# A minibinder for fructose-bisphosphatase

The target is fructose-bisphosphatase from Ecdysozoa, an enzyme of gluconeogenesis; the sequence used may cover just one domain.

Target sequence: MLDPSIGEFLLTDRDIKIPKRGKIYSINEGYEYSWDEAIREYVKSKKDPSQGKPYGARYVGSMVADVHRTLKYGGIFMYPATKDAPKGKLRLLYECIPMAYIMEQAGGLASTGSGRILDIVPENIHERSPIFLGSKEDVEDVLSIIKKHKK

Starting minibinder, 93 residues: SEEAEARRNFMIGFALALLRLLSLRGEGSEEELQRAADEMIEAARPFFTLEQLREELERVNRLIREVAGDRMRLEAYADEEGRPAIRVRLSHQ

The predicted pose of the binder on its target:
């Protein structure tokens, strides 16, 4: 017999697409002092009421759970590079790529910050990557800020 | 080994991604799930022999049965070029 919570998910509408913009950002803020300036700027912009209604903050700490929420309600999930993990923490092959595929099929985006996750050919099974995934406009916003800080 | 653990972790992520797609798209989505499987395995194919893939799919199919019963099952096969691949089977029920 199916778990009742999974049975409810199987009754979800077919062809559900992620909203183009959400109202939730998701990042482990425990690493705030290890982020680069672009990430700090982005997160600050989601809290600052002078820039519109602030986003909600949600971070479960399970990638599957945080991505599932992002698929349902829109928004952005981020695991950026940090000073202590300059290539990111999440595994490209077995954490990032499966979630990126689902996100793109739902109409969202999944990026390393500099390129599309699904365009990367892993060279090592343990390879790590930063990831920014979710609603198209939310991901584009953080990518725009990242690009600004490179120039 | 660290490589065997990574293959296992990929297959778990692969299975969860397909279960999510099944939840989003419903049971009439076998062709779409098959395309998803084909695209995801492309990145991982260099890291599996066919036998390794078959072994991991035994574990993955147990996970799928716990979540979705007999609605979905995965089978290893060799594609047209002899490379490891995964067949998605959805059942009527």
């Amino acid at each position: 017999m199916l778990d009742p919570s999974i049975g409810e998910f199987l009754l979800t509408d077919r062809d559900i697409k992620i909203p183009k913009r959400g109202k939730i950002y998701s990042i482990n803020e425990g690493y705030e002092y290890s982020w680069d300036e672009a990430i700090r700027e982005y997160v600050k912009s989601k809290k600052d009421p002078s820039q519109g209604k602030p986003y909600g903050a949600r971070y479960v700490g399970s990638m599957v759970a945080d991505v599932h929420r992002t698929l349902k309600y829109g928004g952005i999930f981020m695991y950026p590079a940090t000073k202590d993990a300059p290539k990111g923490k999440l595994r490209l092959l077995y954490e990032c790529i499966p979630m990126a595929y689902i996100m793109e099929q739902a109409g969202g985006l999944a990026s390393t910050g500099s390129g599309r996750i699904l365009d990367i050919v892993p060279e090592n099974i343990h390879e790590r990557s930063p990831i920014f995934l979710g609603s198209k406009e939310d991901v584009e916003d953080v990518l725009s800020i990242i690009k600004k800080h490179k120039k | 080994s660290e490589e065997a653990e990574a293959r296992r972790n990929f297959m778990i992520g692969f299975a969860l991604a397909l279960l999510r797609l099944l939840s989003l798209r419903g049971e009439g989505s076998e062709e779409e799930l098959q395309r998803a499987a084909d695209e995801m395995i492309e990145a991982a194919r260099p890291f599996f022999t066919l036998e390794q893939l078959r072994e991991e799919l035994e574990r993955v199919n147990r996970l799928i049965r716990e979540v979705a019963g007999d609605r979905m099952r995965l089978e290893a096969y060799a594609d047209e070029e002899g490379r490891p691949a995964i067949r998605v089977r959805l059942s009527h029920q």

The site spans helical target residues such as Pro98, Tyr101 and Ile102, and loops carrying Leu93, Tyr94 and Pro122 through His126. The binder meets it mainly with helices 1 and 2. All structures and binding effects described here are computed, and none has been measured.

Each candidate is built on and compared with the baseline, the best design so far.

## G13A and E39R

What happens when binder Gly13 in helix 1 becomes alanine and Glu39 in helix 2 becomes arginine?

The pair is expected to enhance affinity and becomes the baseline. Gly13 only grazes target Pro98, whereas alanine's methyl group rests against it. Glu39 touches and hydrogen-bonds to target Tyr101. Arginine loses that bond but keeps the contact, and reaches target Leu118, hydrogen-bonding to its backbone despite the positive target Arg116 nearby. Either mutation could account for the gain.

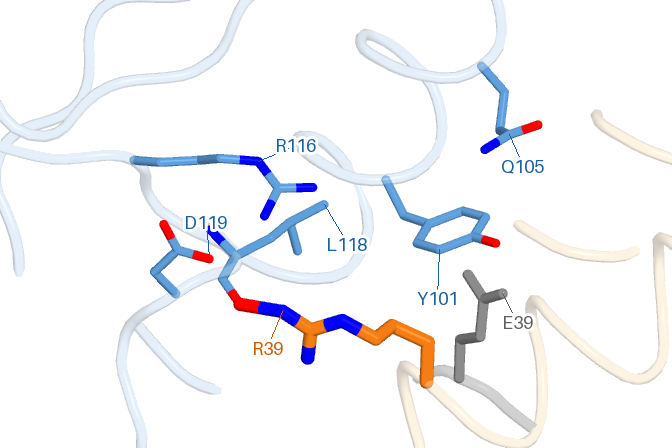
E39R near target Tyr101, Arg116 and Leu118, with the old side chain gray, the new one orange and target residues blue. These views use one predicted model apiece and draw its polar contacts as dashes; the text follows the consensus of the predictions, so the two can differ.

## A6R and L24M

How does helix 1 fare with arginine at position 6 and methionine at 24?

This candidate is expected to reduce affinity sharply and is dropped. In the baseline, Ala6 nestles against target Tyr94 and Ile125, and Leu24 touches target Asp15. The candidate cannot be placed reliably on the target, so its contacts are unknown. A long, charged arginine may not fit alanine's space, but this pair alone cannot assign blame.

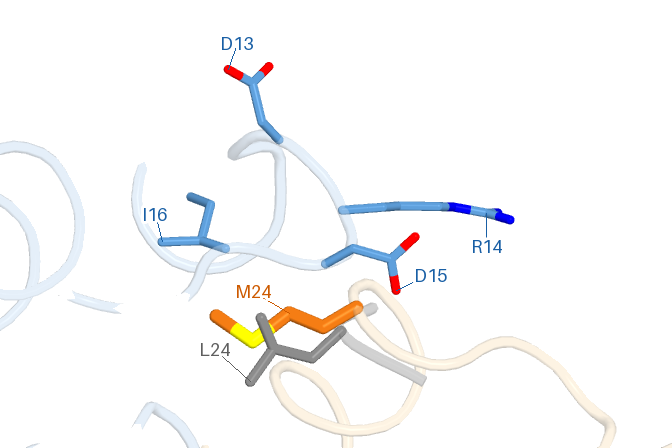
L24M, laid onto the earlier design's pose, near target Asp13, Arg14, Asp15 and Ile16.

## A36V and F47L

What follows from valine at 36 and leucine at 47, both in helix 2?

Together they are expected to reduce affinity greatly, and neither is kept. Binder Ala36 lies against target Tyr101, while Phe47 covers target Leu93 and the loop from Pro122 to Ile125. No dependable binding arrangement emerges for the candidate. Valine might crowd the tyrosine, or leucine might cover less than the aromatic ring.

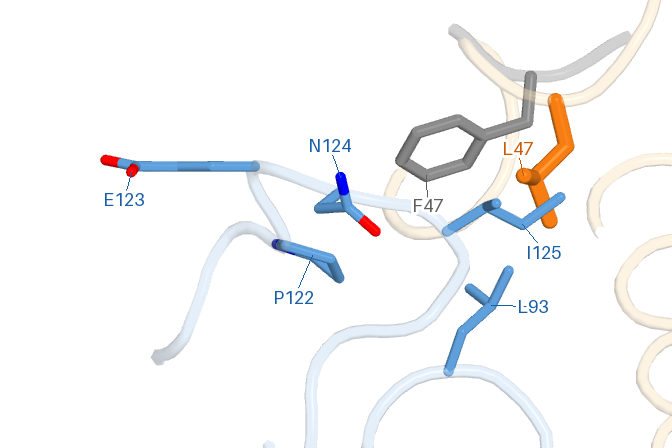
F47L, laid onto the earlier design's pose, near target Leu93 and Pro122 through Ile125.

## L16F

What does phenylalanine do in place of Leu16 in helix 1?

It is expected to reduce affinity, so leucine stays. Leucine touches target Ile6, and the ring adds target Leu10. Elsewhere, binder Leu63 meets target Leu2, while binder Arg39 stops packing against target Leu118. The bulkier ring may shift the fit at a cost that outweighs its added contact.

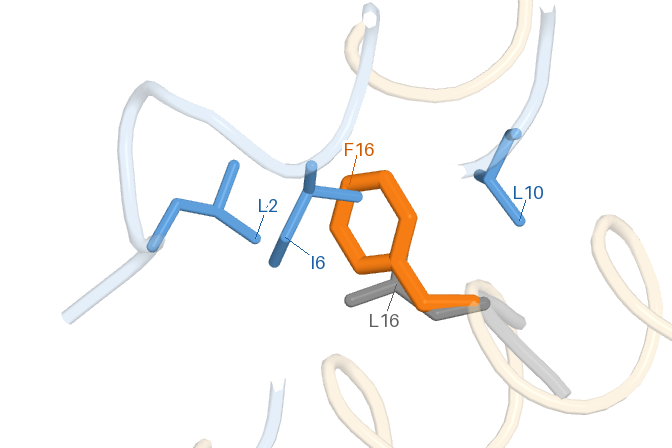
L16F beside target Leu2, Ile6 and Leu10.

## R20Q

How does replacing Arg20 in helix 1 with glutamine affect binding?

The mutation is expected to enhance affinity and joins the baseline. Arginine lies against target Phe9, Thr12 and Ile102. Glutamine keeps Ile102, trades the others for target Leu10 and Leu11, and hydrogen-bonds to the Leu11 backbone. Binder Leu63 also meets target Leu2. A neutral amide plausibly suits these largely nonpolar surroundings better than a charge.

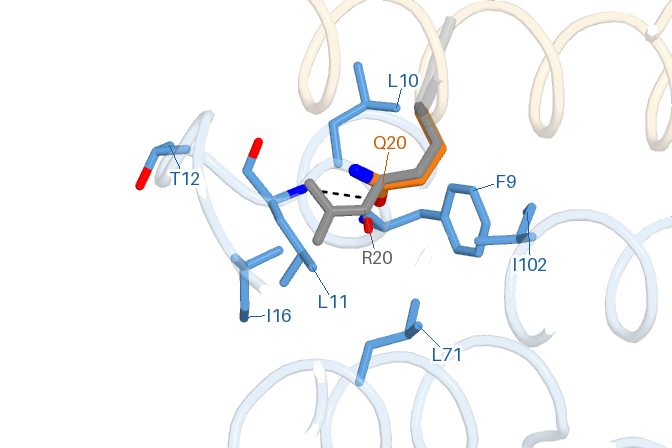
R20Q among target Phe9, Leu10, Leu11, Thr12 and Ile102.

## A44Y

What if Ala44 in helix 2 becomes tyrosine?

Tyrosine is expected to reduce affinity severely and is discarded. Alanine sits against target Leu93, and with tyrosine the binder's position becomes uncertain. The likely explanation is too little room for a large ring.

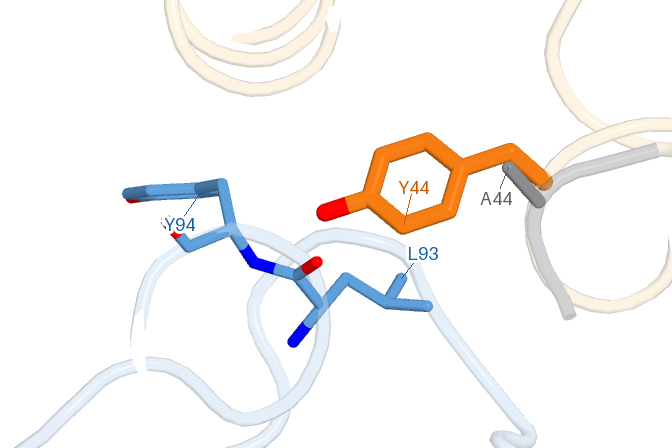
A44Y, laid onto the earlier design's pose, near target Leu93 and Tyr94.

## L24M

What does methionine at position 24 of helix 1 do by itself?

It is expected to enhance affinity greatly and is carried forward. In this baseline Leu24 touches target Ile16, whereas methionine settles against target Gln105 and Ala106. Its flexible, unbranched chain may reach a surface that leucine cannot. This points toward A6R as the problem in the earlier pair, although the baseline has since gained R20Q.

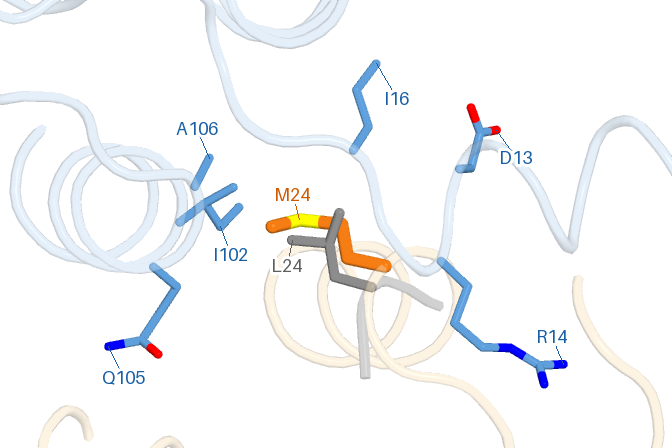
L24M with target Ile16, Gln105 and Ala106.

## S23E

What comes of exchanging Ser23 in helix 1 for glutamate?

Affinity is expected to stay about the same, and serine is retained. Serine skims target Leu10, Asp13 and Arg14, and glutamate just as lightly skims target Leu11 through Arg14. Binder Arg25 gains a hydrogen bond to target Gln105 and binder Val67 meets target Gly7, without net benefit. Position 23 seems too peripheral for the charge to matter.

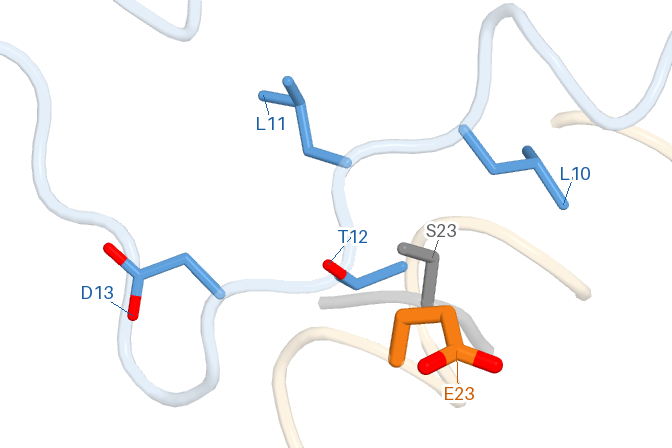
S23E near target Leu10, Leu11, Thr12 and Asp13.

## A17S

How does serine compare with Ala17 in helix 1?

Serine is expected to reduce affinity and is not adopted. Both residues touch target Ile102, and serine adds a hydrogen bond to the backbone of target Pro98. That bond may not repay the cost of taking a hydroxyl out of water and into a nonpolar patch.

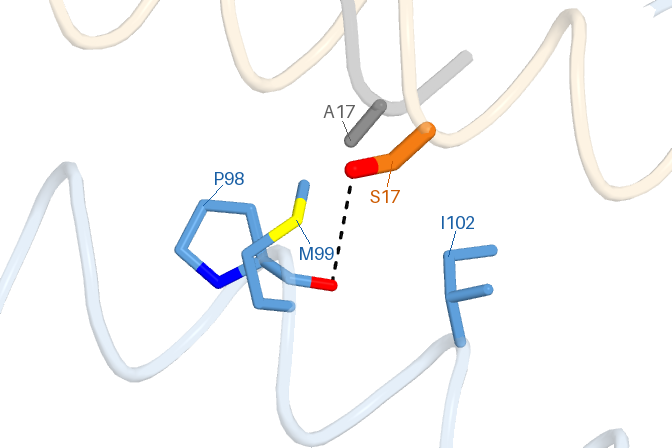
A17S beside target Pro98, Met99 and Ile102.

## R39L

What is the effect of leucine in place of Arg39 in helix 2?

The swap is expected to reduce affinity, so arginine remains. Leucine keeps the contact with target Tyr101 and removes the like charge near target Arg116, but cannot hydrogen-bond to the backbone of target Leu118. That bond appears to be worth more than relief from repulsion.

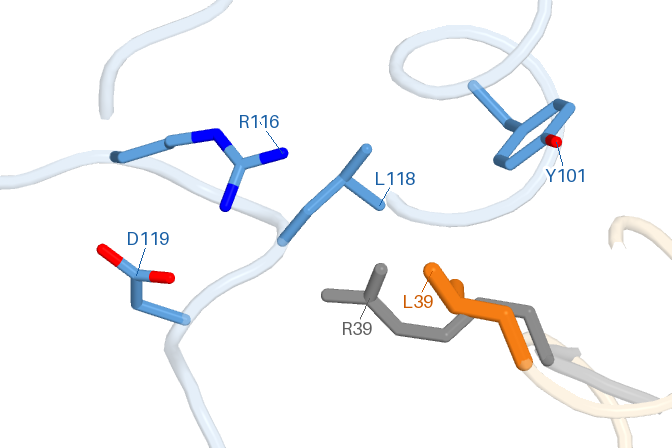
R39L near target Tyr101, Arg116 and Leu118.

## R7V

What happens when Arg7 in helix 1 becomes valine?

This mutation is expected to reduce affinity sharply and is left out. Arginine only brushes target Ile125, and valine makes no lasting contact, while binder Phe48 newly meets target Leu93 and Ile125. These contacts do not explain so large a loss. Valine's weaker preference for helices might contribute.

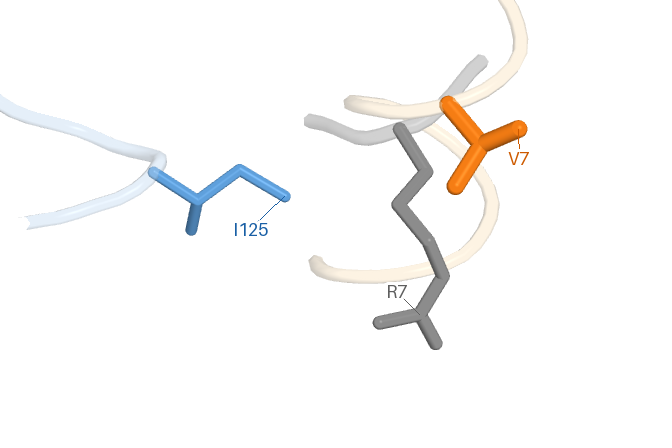
R7V near target Ile125.

## G26P

How does proline fare in place of the binder's loop residue Gly26?

It is expected to leave affinity essentially unchanged, and glycine stays. Proline turns a faint contact with target Arg14 into a firmer one. Binder Arg39 also rests against target Leu118 and is no longer close to target Arg116. The loop seems to tolerate the rigid residue without profiting from it.

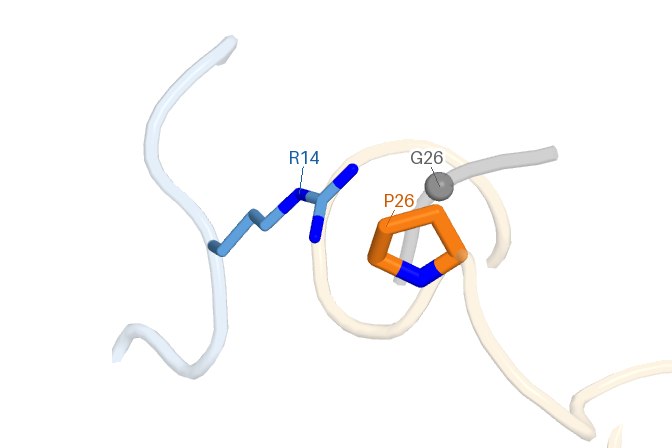
G26P beside target Arg14.

## E2D and S23E

What results from combining aspartate at 2 with glutamate at 23, both in helix 1?

Little change in affinity is expected, and the baseline stands. Binder Glu2 and its shorter replacement both just graze target His126, and Glu23 again skims target Leu11 through Arg14. Added contacts of binder Arg39 with target Leu118 and binder Val67 with target Gly7 bring no evident gain. Both mutations appear to sit at the interface's fringe.

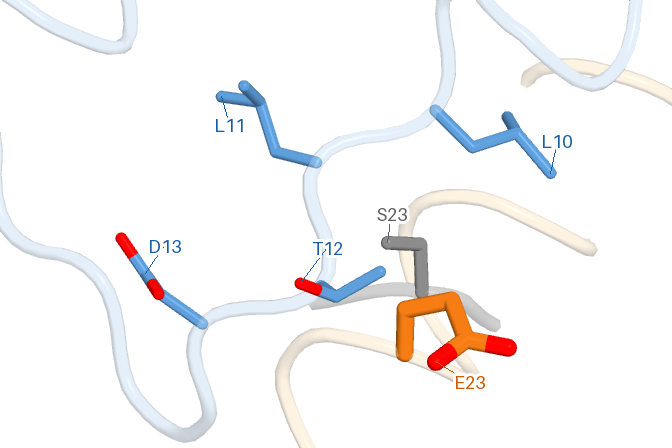
S23E, from the candidate also carrying E2D, near target Leu10 through Asp13.

## E3F

What does phenylalanine bring in place of Glu3 in helix 1?

It is expected to reduce affinity and is set aside. Glutamate lightly touches target Ile125 and His126, and the ring presses against both. Binder Arg39 again meets target Leu118 and moves clear of target Arg116. The contacts do not account for the loss, though a negative charge near a helix's start often stabilizes it.

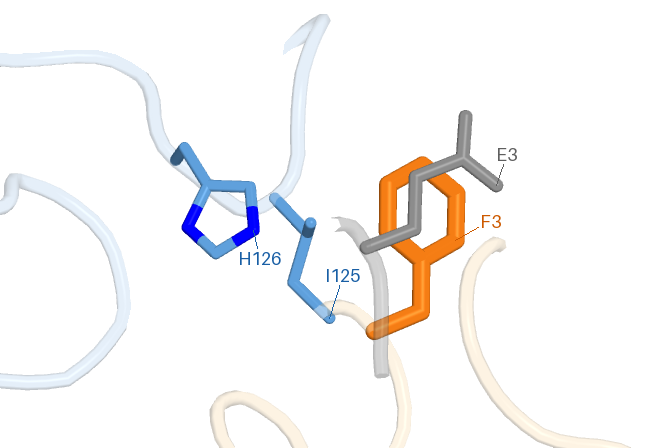
E3F beside target Ile125 and His126.

## A17V

How does valine compare with Ala17 in helix 1?

Affinity is expected to remain similar, so alanine is kept. Valine touches target Pro98 as well as Ile102, but binder Met40 loses its own contact with Pro98, and binder Arg39 is no longer close to target Arg116. One nonpolar contact may simply replace another. Alongside serine's result, this suggests that staying nonpolar matters more here than a small increase in size.

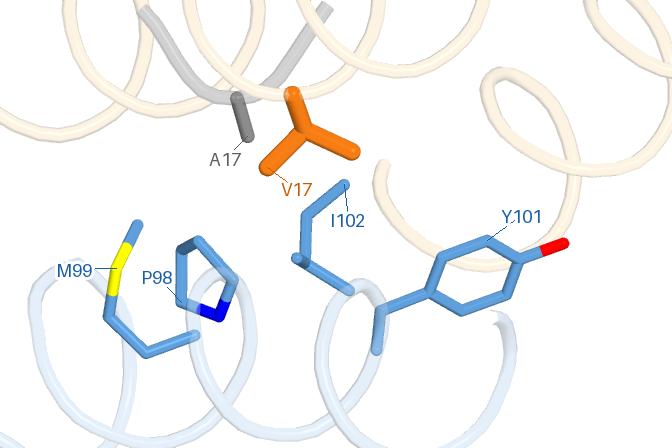
A17V among target Pro98, Met99, Tyr101 and Ile102.

## What this target wants

The best design carries G13A, E39R, R20Q and L24M. It is expected to enhance affinity greatly over the starting design, and its interface is predicted with confidence.

Final sequence: SEEAEARRNFMIAFALALLQLLSMRGEGSEEELQRAADRMIEAARPFFTLEQLREELERVNRLIREVAGDRMRLEAYADEEGRPAIRVRLSHQ

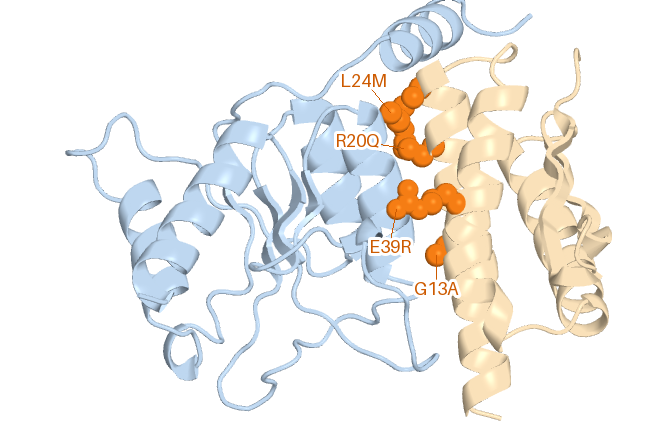
The final complex, with the target pale blue, the binder pale orange and side chains that differ from the start as orange spheres.

The predictions favor a mostly nonpolar interface. In the binder, Phe10 and Phe47 cover target Leu93, with Phe10 also meeting target Tyr94 and Phe47 the Pro122 to Ile125 loop. Small residues at binder positions 6, 13, 36 and 44 sit close against the target, although only 44 is varied alone. Position 17 suits alanine or valine against target Ile102.

They also favor neutral Gln20 near target Leu71 and Ile102, flexible Met24 against target Gln105 and Ala106, and Arg39, which lies along target Tyr101 and hydrogen-bonds to the target's Leu118 backbone.

They disfavor aromatic rings at binder positions 3, 16 and 44, serine at 17, leucine at 39, valine at 7, the A36V and F47L pair, and probably arginine at 6. The mutations tried at 2, 23 and 26 make little predicted difference, and added contact alone is no guide to higher predicted affinity.